# Substitutions in a minibinder against a Rubrobacteraceae RNA-binding protein

An exposed β-sheet poses a mixed chemical problem. Nonpolar side chains that favor burial lie beside charged ones that favor water, and a binder has to cover the first kind without stranding the second. This site, on an RNA-binding protein from Rubrobacteraceae, sets methionine, valine and aromatic rings among several glutamates and an arginine.

The target sequence, possibly one domain of the protein: MRTMPGEAMLRVGNVRDEAAMESVRDALDRLGVNYEHVRSEPDDDRFPQTAFFYVPDDSAGDVERALAGLSGEHGFDAEVL

The starting design, a helical minibinder of 84 residues: SRSLEEILEEFSKKYPELRKVMEEFKKRAFGSERELDFDELYKLFEEIAEKYGVKIKEEMKEDIRTYILAVMRDARNLRKALNQ

Modelled complex:
């Protein structure tokens, strides 16, 4: 019997511009994780912003490592809740 | 992943005036028959804050967003578990 995987919430703070947002999405795409961007701002093109994504809970470690590698380049901070 | 209980405790210490608001918000969000989106949940949070006479300050807003999204995460996971 297989248990259904739960979801974790990825929080990415201080996303400064669209390029930083694209880098987050690209990293998640490269990992091959099923993610869902959660609309939590009334205007998605305002920056800086904090972005939130559902990610599979069993991918949380890979997500944290991938985004930690990008945080210096783009200045965002990432945490999986 | 941080548990909802850990997030609630952290923000209750930082903003003691929000404790009752956050507790009632959680109960009402989990009691909802359907999945509420962020805008609906933020409005609910504001309604509960008004009920308790708590003014939402600008400095609180990012932490409130984080708390609401942690509640959204857990409500979604509960809903998935019940649909098995």
């Amino acid at each position: 019997m297989r248990t259904m995987p739960g979801e974790a919430m990825l929080r990415v703070g201080n996303v400064r511009d669209e390029a930083a947002m694209e880098s987050v999405r690209d990293a998640l795409d490269r990992l091959g994780v099923n993610y869902e961007h959660v609309r939590s701002e009334p205007d998605d093109d305002r920056f800086p912003q904090t972005a939130f994504f559902y990610v599979p809970d069993d991918s949380a470690g890979d997500v944290e490592r991938a985004l930690a590698g990008l945080s210096g380049e783009h200045g965002f901070d990432a945490e999986v809740l | 992943s941080r548990s909802l209980e850990e997030i609630l405790e952290e923000f209750s210490k930082k903003y003691p005036e929000l404790r009752k608001v956050m507790e009632e918000f959680k109960k009402r969000a989990f009691g909802s028959e359907r999945e509420l989106d962020f805008d609906e949940l933020y409005k609910l949070f504001e309604e509960i804050a008004e009920k308790y006479g708590v003014k939402i300050k600008e400095e609180m807003k990012e932490d409130i967003r984080t708390y609401i999204l942690a509640v959204m995460r857990d409500a979604r996971n509960l809903r998935k578990a019940l649909n098995q």

All structures and outcomes here are computed predictions, untested by experiment. Each round makes two substitutions in the best design so far. Target residues are always labelled as such, and all others belong to the binder.

## Round 1: R65Q and L69E

Both positions lie on helix 4, the main contact helix. R65 forms a salt bridge with target E41 and hydrogen bonds with target S40 and T50, while L69 rests on target M9, V38 and F52.

The pair is expected to reduce affinity and is dropped. The model cannot place the variant reliably, plausibly because glutamate brings a charge onto a nonpolar patch.

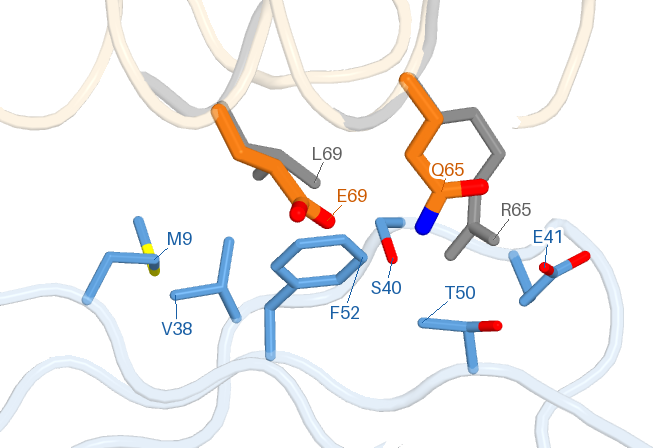
R65Q and L69E overlaid on the earlier pose, with old side chains gray, new ones orange, and target M9, V38, S40, E41, T50 and F52 blue. These views use one predicted model apiece and draw its polar contacts as dashes; the description keeps to bonds found in a majority of the models.

## Round 2: D37S and R65Q

R65Q again removes the salt bridge to target E41, now alongside D37S at a loop position with no stable contact.

This variant ranks higher and is carried forward. Q65 hydrogen-bonds to target R11 and lies against target F52, which F38 now also reaches, while S37 stays free. A neutral amide may suit the neighborhood of a target arginine, and the result points to L69E as the liability in round 1.

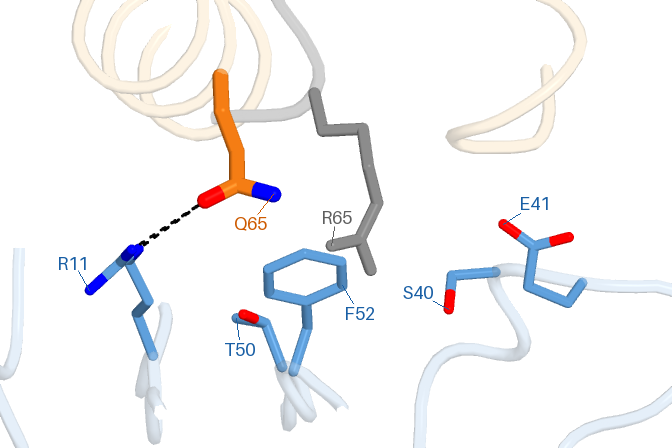
R65Q with target R11, S40, E41, T50 and F52.

## Round 3: R73I and R76F

Two helix 4 arginines become hydrophobic. R73 touches target A8 and L81, while R76 leans on target Y54 and forms salt bridges with target E7 and E36.

The predicted effect is strongly negative, and both arginines stay. No dependable binding geometry emerges, perhaps because the target's acidic edge loses positive partners.

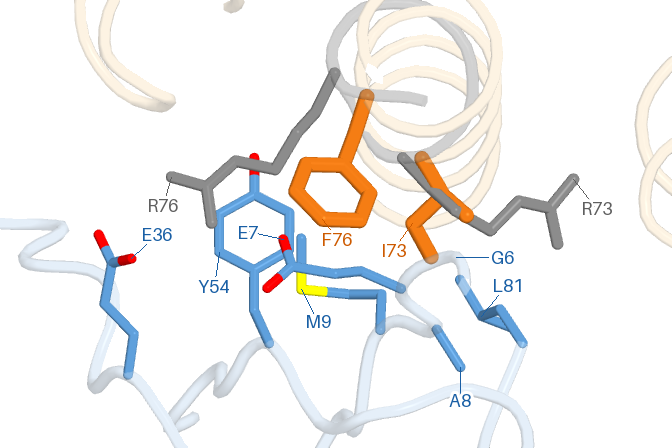
R73I and R76F overlaid on the earlier pose, near target E7, A8, E36, Y54 and L81.

## Round 4: F38Y and A70K

F38, on helix 3, contacts target F52 and gains a hydroxyl. A70, on helix 4, only grazes target L81 and becomes lysine.

By the model, this variant is far less likely to bind, and it is discarded. Its placement is uncertain. A long, charged lysine may fit poorly where alanine sat, though this round cannot separate the two substitutions.

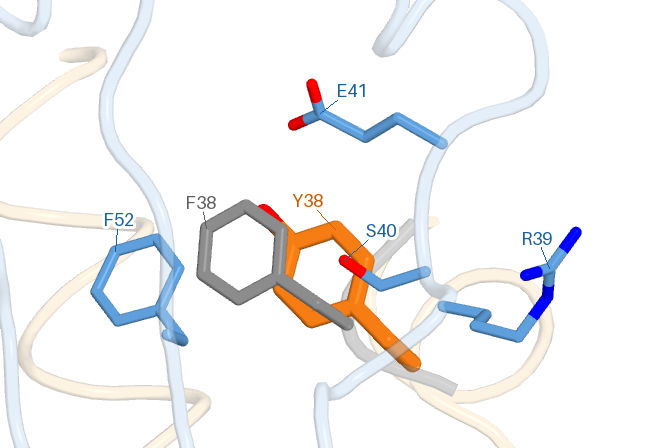
F38Y with target R39, S40, E41 and F52.

## Round 5: R73E and R76M

R73, against target A8 and L81, reverses its charge. R76, paired with target E7 and E36, becomes neutral.

The combination is predicted to be highly deleterious and is rejected. The model finds no convincing complex. Removing two positive charges and adding a negative one probably makes helix 4 a poor match for the target's glutamates.

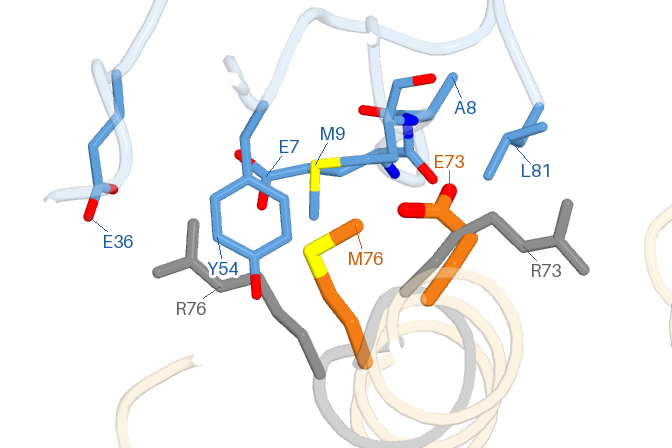
R73E and R76M overlaid on the earlier pose, near target E7, A8, E36, Y54 and L81.

## Round 6: D39A and L69M

D39, on helix 3, touches target S40 and hydrogen-bonds to the backbone of target E41, bringing two carboxylates close together. L69 currently contacts target M9, R11, F52 and L81.

These substitutions are expected to enhance affinity, and both are kept. A39 makes no lasting contact, while M69 spreads across target M9, V38, S40 and F52. Elsewhere, R2 gains a salt bridge to target E79, and Q65 releases target R11. Relief of charge repulsion and methionine's flexible fit could each contribute.

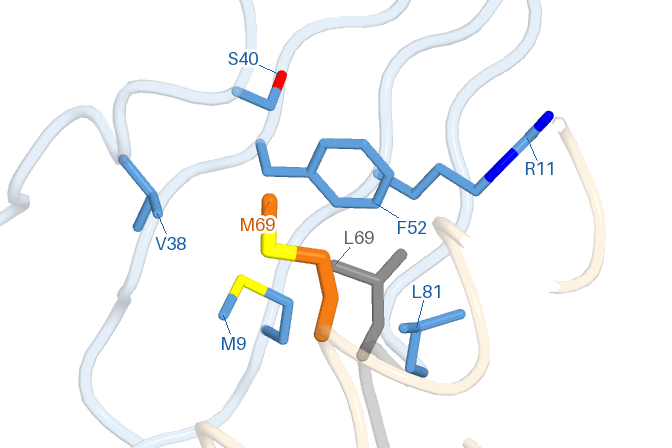
L69M with target M9, R11, V38, S40, F52 and L81.

## Round 7: E62D and K80R

Both helix 4 substitutions preserve charge. E62 forms a salt bridge with target R11, and K80 forms one with target E7 while touching target M4.

The pair is predicted to be neutral and is not adopted. R80 keeps its salt bridge, but the shorter D62 has no steady partner, suggesting that the link to target R11 is dispensable here.

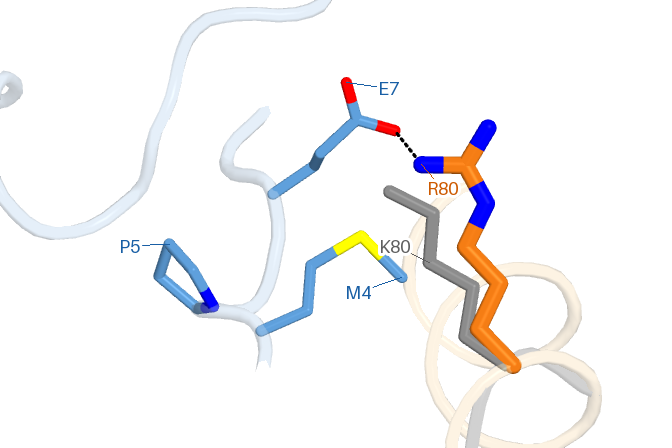
K80R with target M4, P5 and E7.

## Round 8: F30L and F38Y

F30, on helix 2, has no consistent contact with the target. F38 now rests on target S40.

The variant ranks higher and becomes the best design so far. Y38 reaches both target S40 and E41, while L30 remains off the interface. Tyrosine may suit this polar loop, although F30L could act through the binder's fold. A70K now looks the likelier problem in round 4.

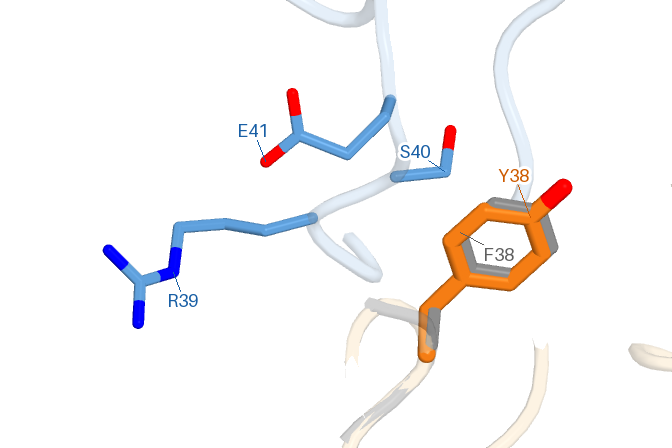
F38Y beside target R39, S40 and E41.

## Round 9: Q65Y and R76K

Q65 now hydrogen-bonds to target S40 and touches target F52. R76 lies against target E7 and Y54 and pairs with target E36.

The predicted effect is negative, so neither is kept. Y65 retains glutamine's partners and adds target T50, whereas K76 loses the salt bridge. Lysine may lack the reach of arginine, though a cost from the bulky tyrosine cannot be excluded.

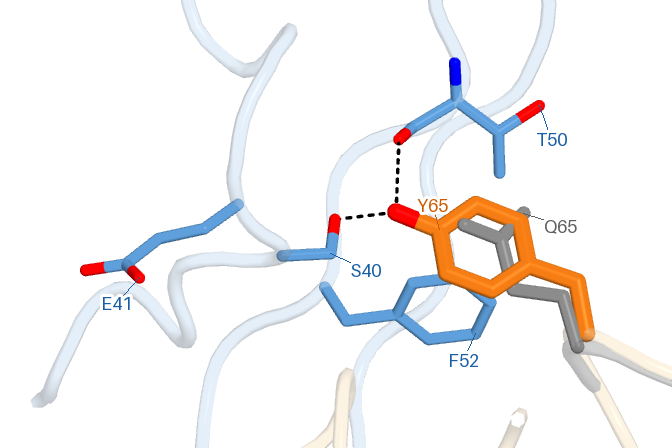
Q65Y with target S40, E41, T50 and F52.

## Round 10: F25L and E50K

F25 on helix 2 and E50 on helix 3 both lack stable target contacts.

The ranking is essentially unchanged, and the best design so far stands. Neither new residue engages the target, which probably explains the result, although the backbone of M72 gains a hydrogen bond to target Y54.

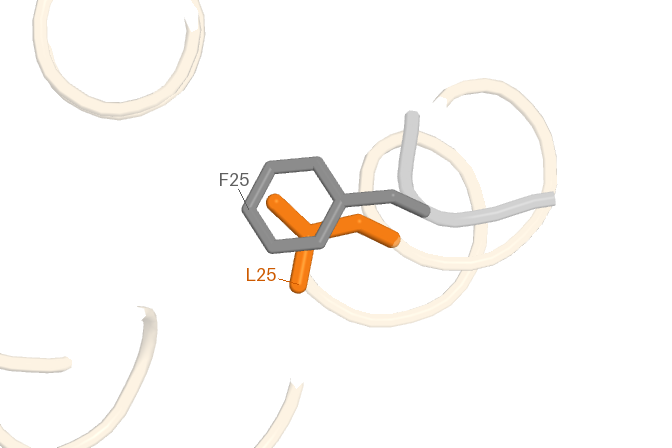
F25L, with no target residue near enough to show.

## Round 11: E62Q and R76F

Both substitutions remove a charge: E62 pairs with target R11, and R76 with target E36.

They are expected to reduce affinity sharply and are set aside. Q62 merely brushes target T50, and F76 lies on target E7 and Y54 without a salt bridge. Since round 7 tolerates losing the bridge at position 62, R76F is the stronger suspect.

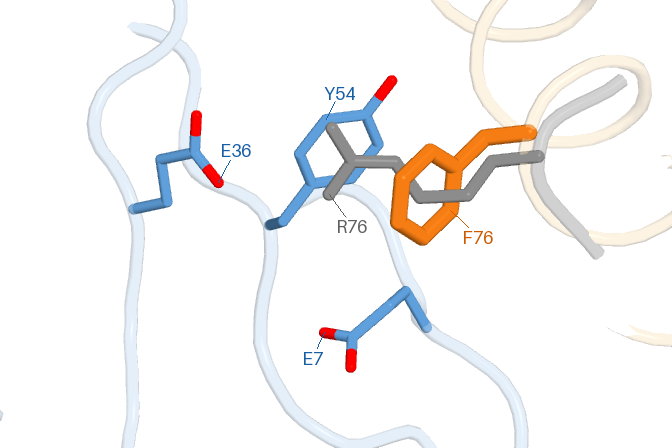
R76F with target E7, E36 and Y54.

## Round 12: S3K and M69P

S3, in the N-terminal loop, has no regular partner. M69 covers target M9, V38, S40 and F52.

The predicted effect is neutral, and the pair is not carried forward. K3 stays free, while P69 still touches target M9 and F52. Those contacts may be enough, but they do not explain why a helix tolerates proline here.

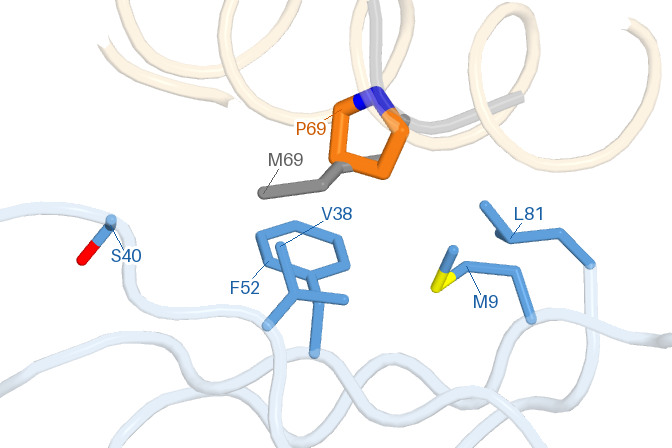
M69P with target M9, V38, S40, F52 and L81.

## Round 13: M69W and R76Y

Aromatic rings replace M69, on the patch around target M9 and F52, and R76, the partner of target E36.

This variant ranks far lower and is dropped. W69 keeps target M9 and F52 but shifts toward target R11 and L81, while Y38, E62 and Q65 lose contacts. Y76 offers target E36 only a hydrogen bond. Crowding by tryptophan and the missing charge are both plausible causes.

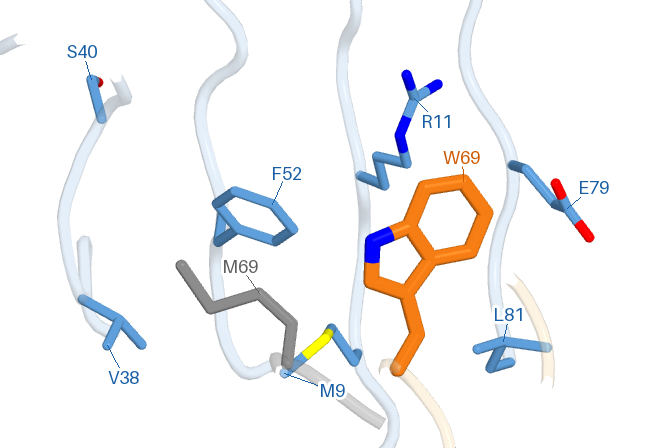
M69W with target M9, R11, V38, F52 and L81.

## Round 14: M69E and K80R

M69 sits over nonpolar target M9, V38 and F52, and K80 forms a salt bridge with target E7.

The model finds binding much less likely, so the pair is rejected. No trustworthy pose results. Because K80R is tolerated in round 7, the cost probably comes from burying a carboxylate at position 69, echoing round 1.

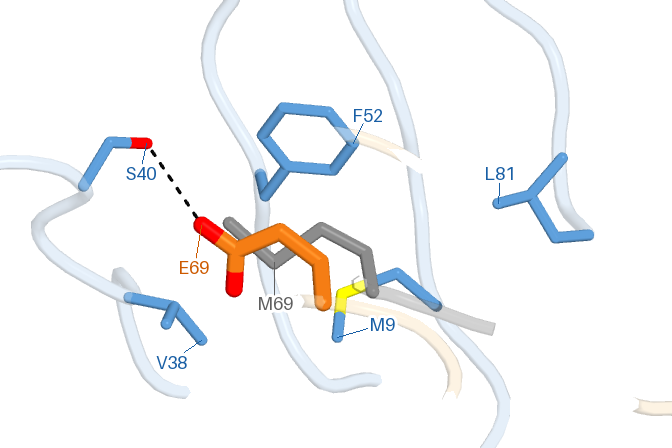
M69E with target M9, V38, S40, F52 and L81.

## Round 15: R2F and Y38H

R2, in the N-terminal loop, pairs with target E79 and touches target L81. Y38 lies along target S40 and E41.

The substitutions are predicted to be strongly deleterious and are not kept. F2 retains only target L81, H38 retains only target S40, and Q65 loses its hydrogen bond. Either the lost salt bridge or the smaller ring could be responsible.

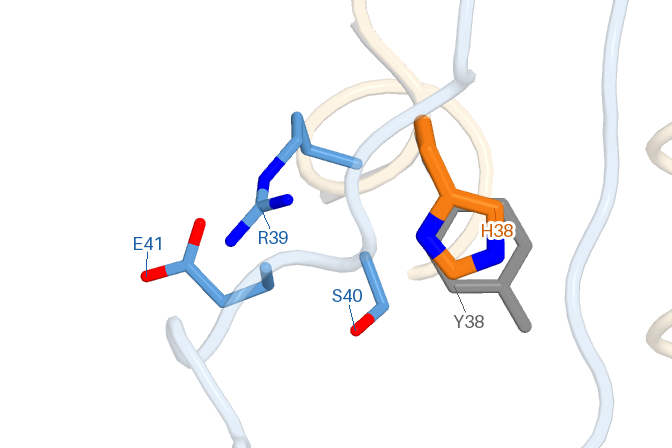
Y38H with target R39, S40 and E41.

## Round 16: R2Y and N77H

Tyrosine replaces R2, the salt-bridge partner of target E79. Histidine replaces N77 on helix 4, which fits against target G6 and hydrogen-bonds to the backbone of target E7.

A large reduction in affinity is expected, and the variant is discarded. Y2 hydrogen-bonds to target E79 and H77 keeps the backbone bond, but R73 and R76 lose some packing. A hydroxyl may be a poor substitute for a charge, or histidine may displace its neighbors.

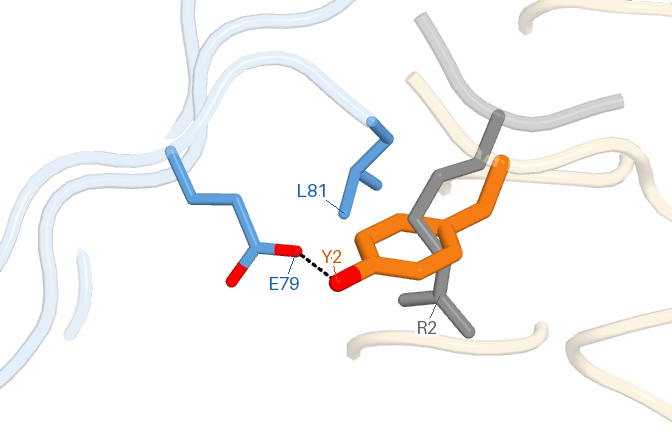
R2Y with target E79 and L81.

## Round 17: Y38F and R76H

Y38, against target S40 and E41, reverts to phenylalanine. R76, bridged to target E36, becomes histidine.

The design ranks much lower, so Y38 and R76 remain. F38 no longer reaches target E41, and H76 touches target E7 and Y54 without the salt bridge. Short and mostly uncharged, histidine probably cannot replace arginine, and losing the hydroxyl may add to the cost.

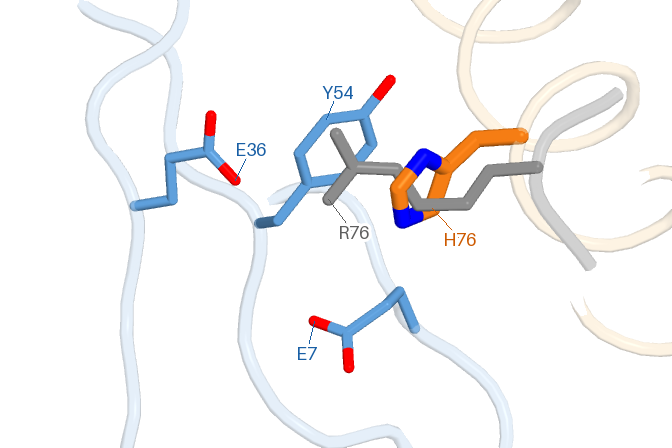
R76H with target E7, E36 and Y54.

## Round 18: Y38Q and M69I

Y38 covers target S40 and E41, next to where M69 covers target M9, V38, S40 and F52.

The predicted effect is large and negative, and neither is adopted. Q38 only skims the surface, and I69 keeps just target M9 and F52. Proline makes those same contacts without penalty in round 12, so the missing ring at position 38 may matter more.

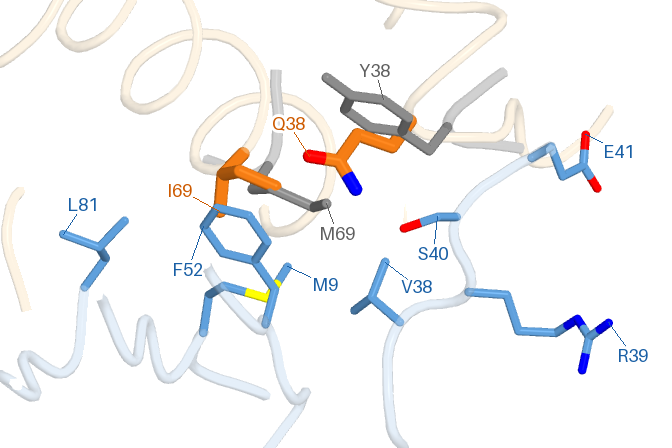
Y38Q and M69I with target M9, V38, S40, E41 and F52.

## Round 19: Y38E and R73F

Y38, beside target S40 and E41, becomes acidic. Phenylalanine replaces R73, which lies on target A8 and M9 and hydrogen-bonds to the backbone of target L81.

By the model, the variant is far less likely to bind, and it is dropped. E38 touches only target S40, and F73 adds target E7 and Y54 but loses the hydrogen bond. That loss, or repulsion between E38 and target E41, could outweigh the added packing.

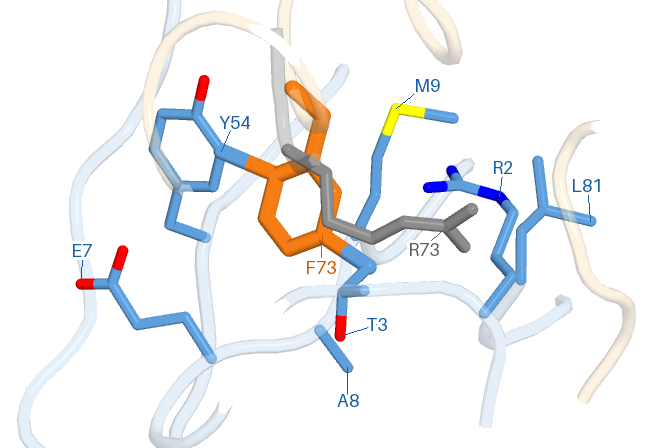
R73F with target E7, A8, M9, Y54 and L81.

## The final design

The best design overall comes from round 8 and ranks far higher than the start, with a confidently predicted interface. It carries F30L, D37S, F38Y, D39A, R65Q and L69M.

Its sequence: SRSLEEILEEFSKKYPELRKVMEEFKKRALGSERELSYAELYKLFEEIAEKYGVKIKEEMKEDIQTYIMAVMRDARNLRKALNQ

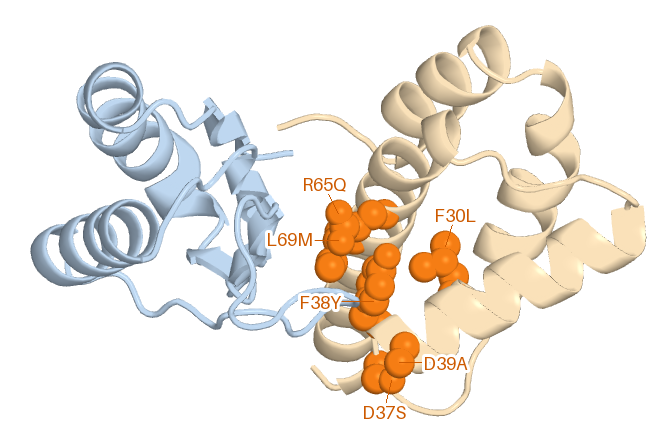
The final complex, with the target pale blue, the binder pale orange and the side chains that differ from the start as orange spheres.

## What this target wants from a binder

Because the substitutions come in pairs, preferences at single positions are inferences. At the center, the predictions favor a nonpolar side chain of moderate size at position 69, such as methionine, over target M9 and F52. Beside it they favor glutamine at 65 and tyrosine at 38, both meeting target S40, with small, uncharged residues at 37 and 39.

Around that center, they favor arginines: R76 for target E36, R2 for target E79, and R73 for the backbone of target L81. The evidence is broadest at position 76, where every variant lacking arginine ranks lower, even the one with lysine. N77 and a positive residue at 80 engage target E7, while the salt bridge from E62 appears less important.

The predictions argue against glutamate or tryptophan at 69, lysine at 70, acidic residues near target E41, and trading the interface arginines for hydrophobic or aromatic side chains.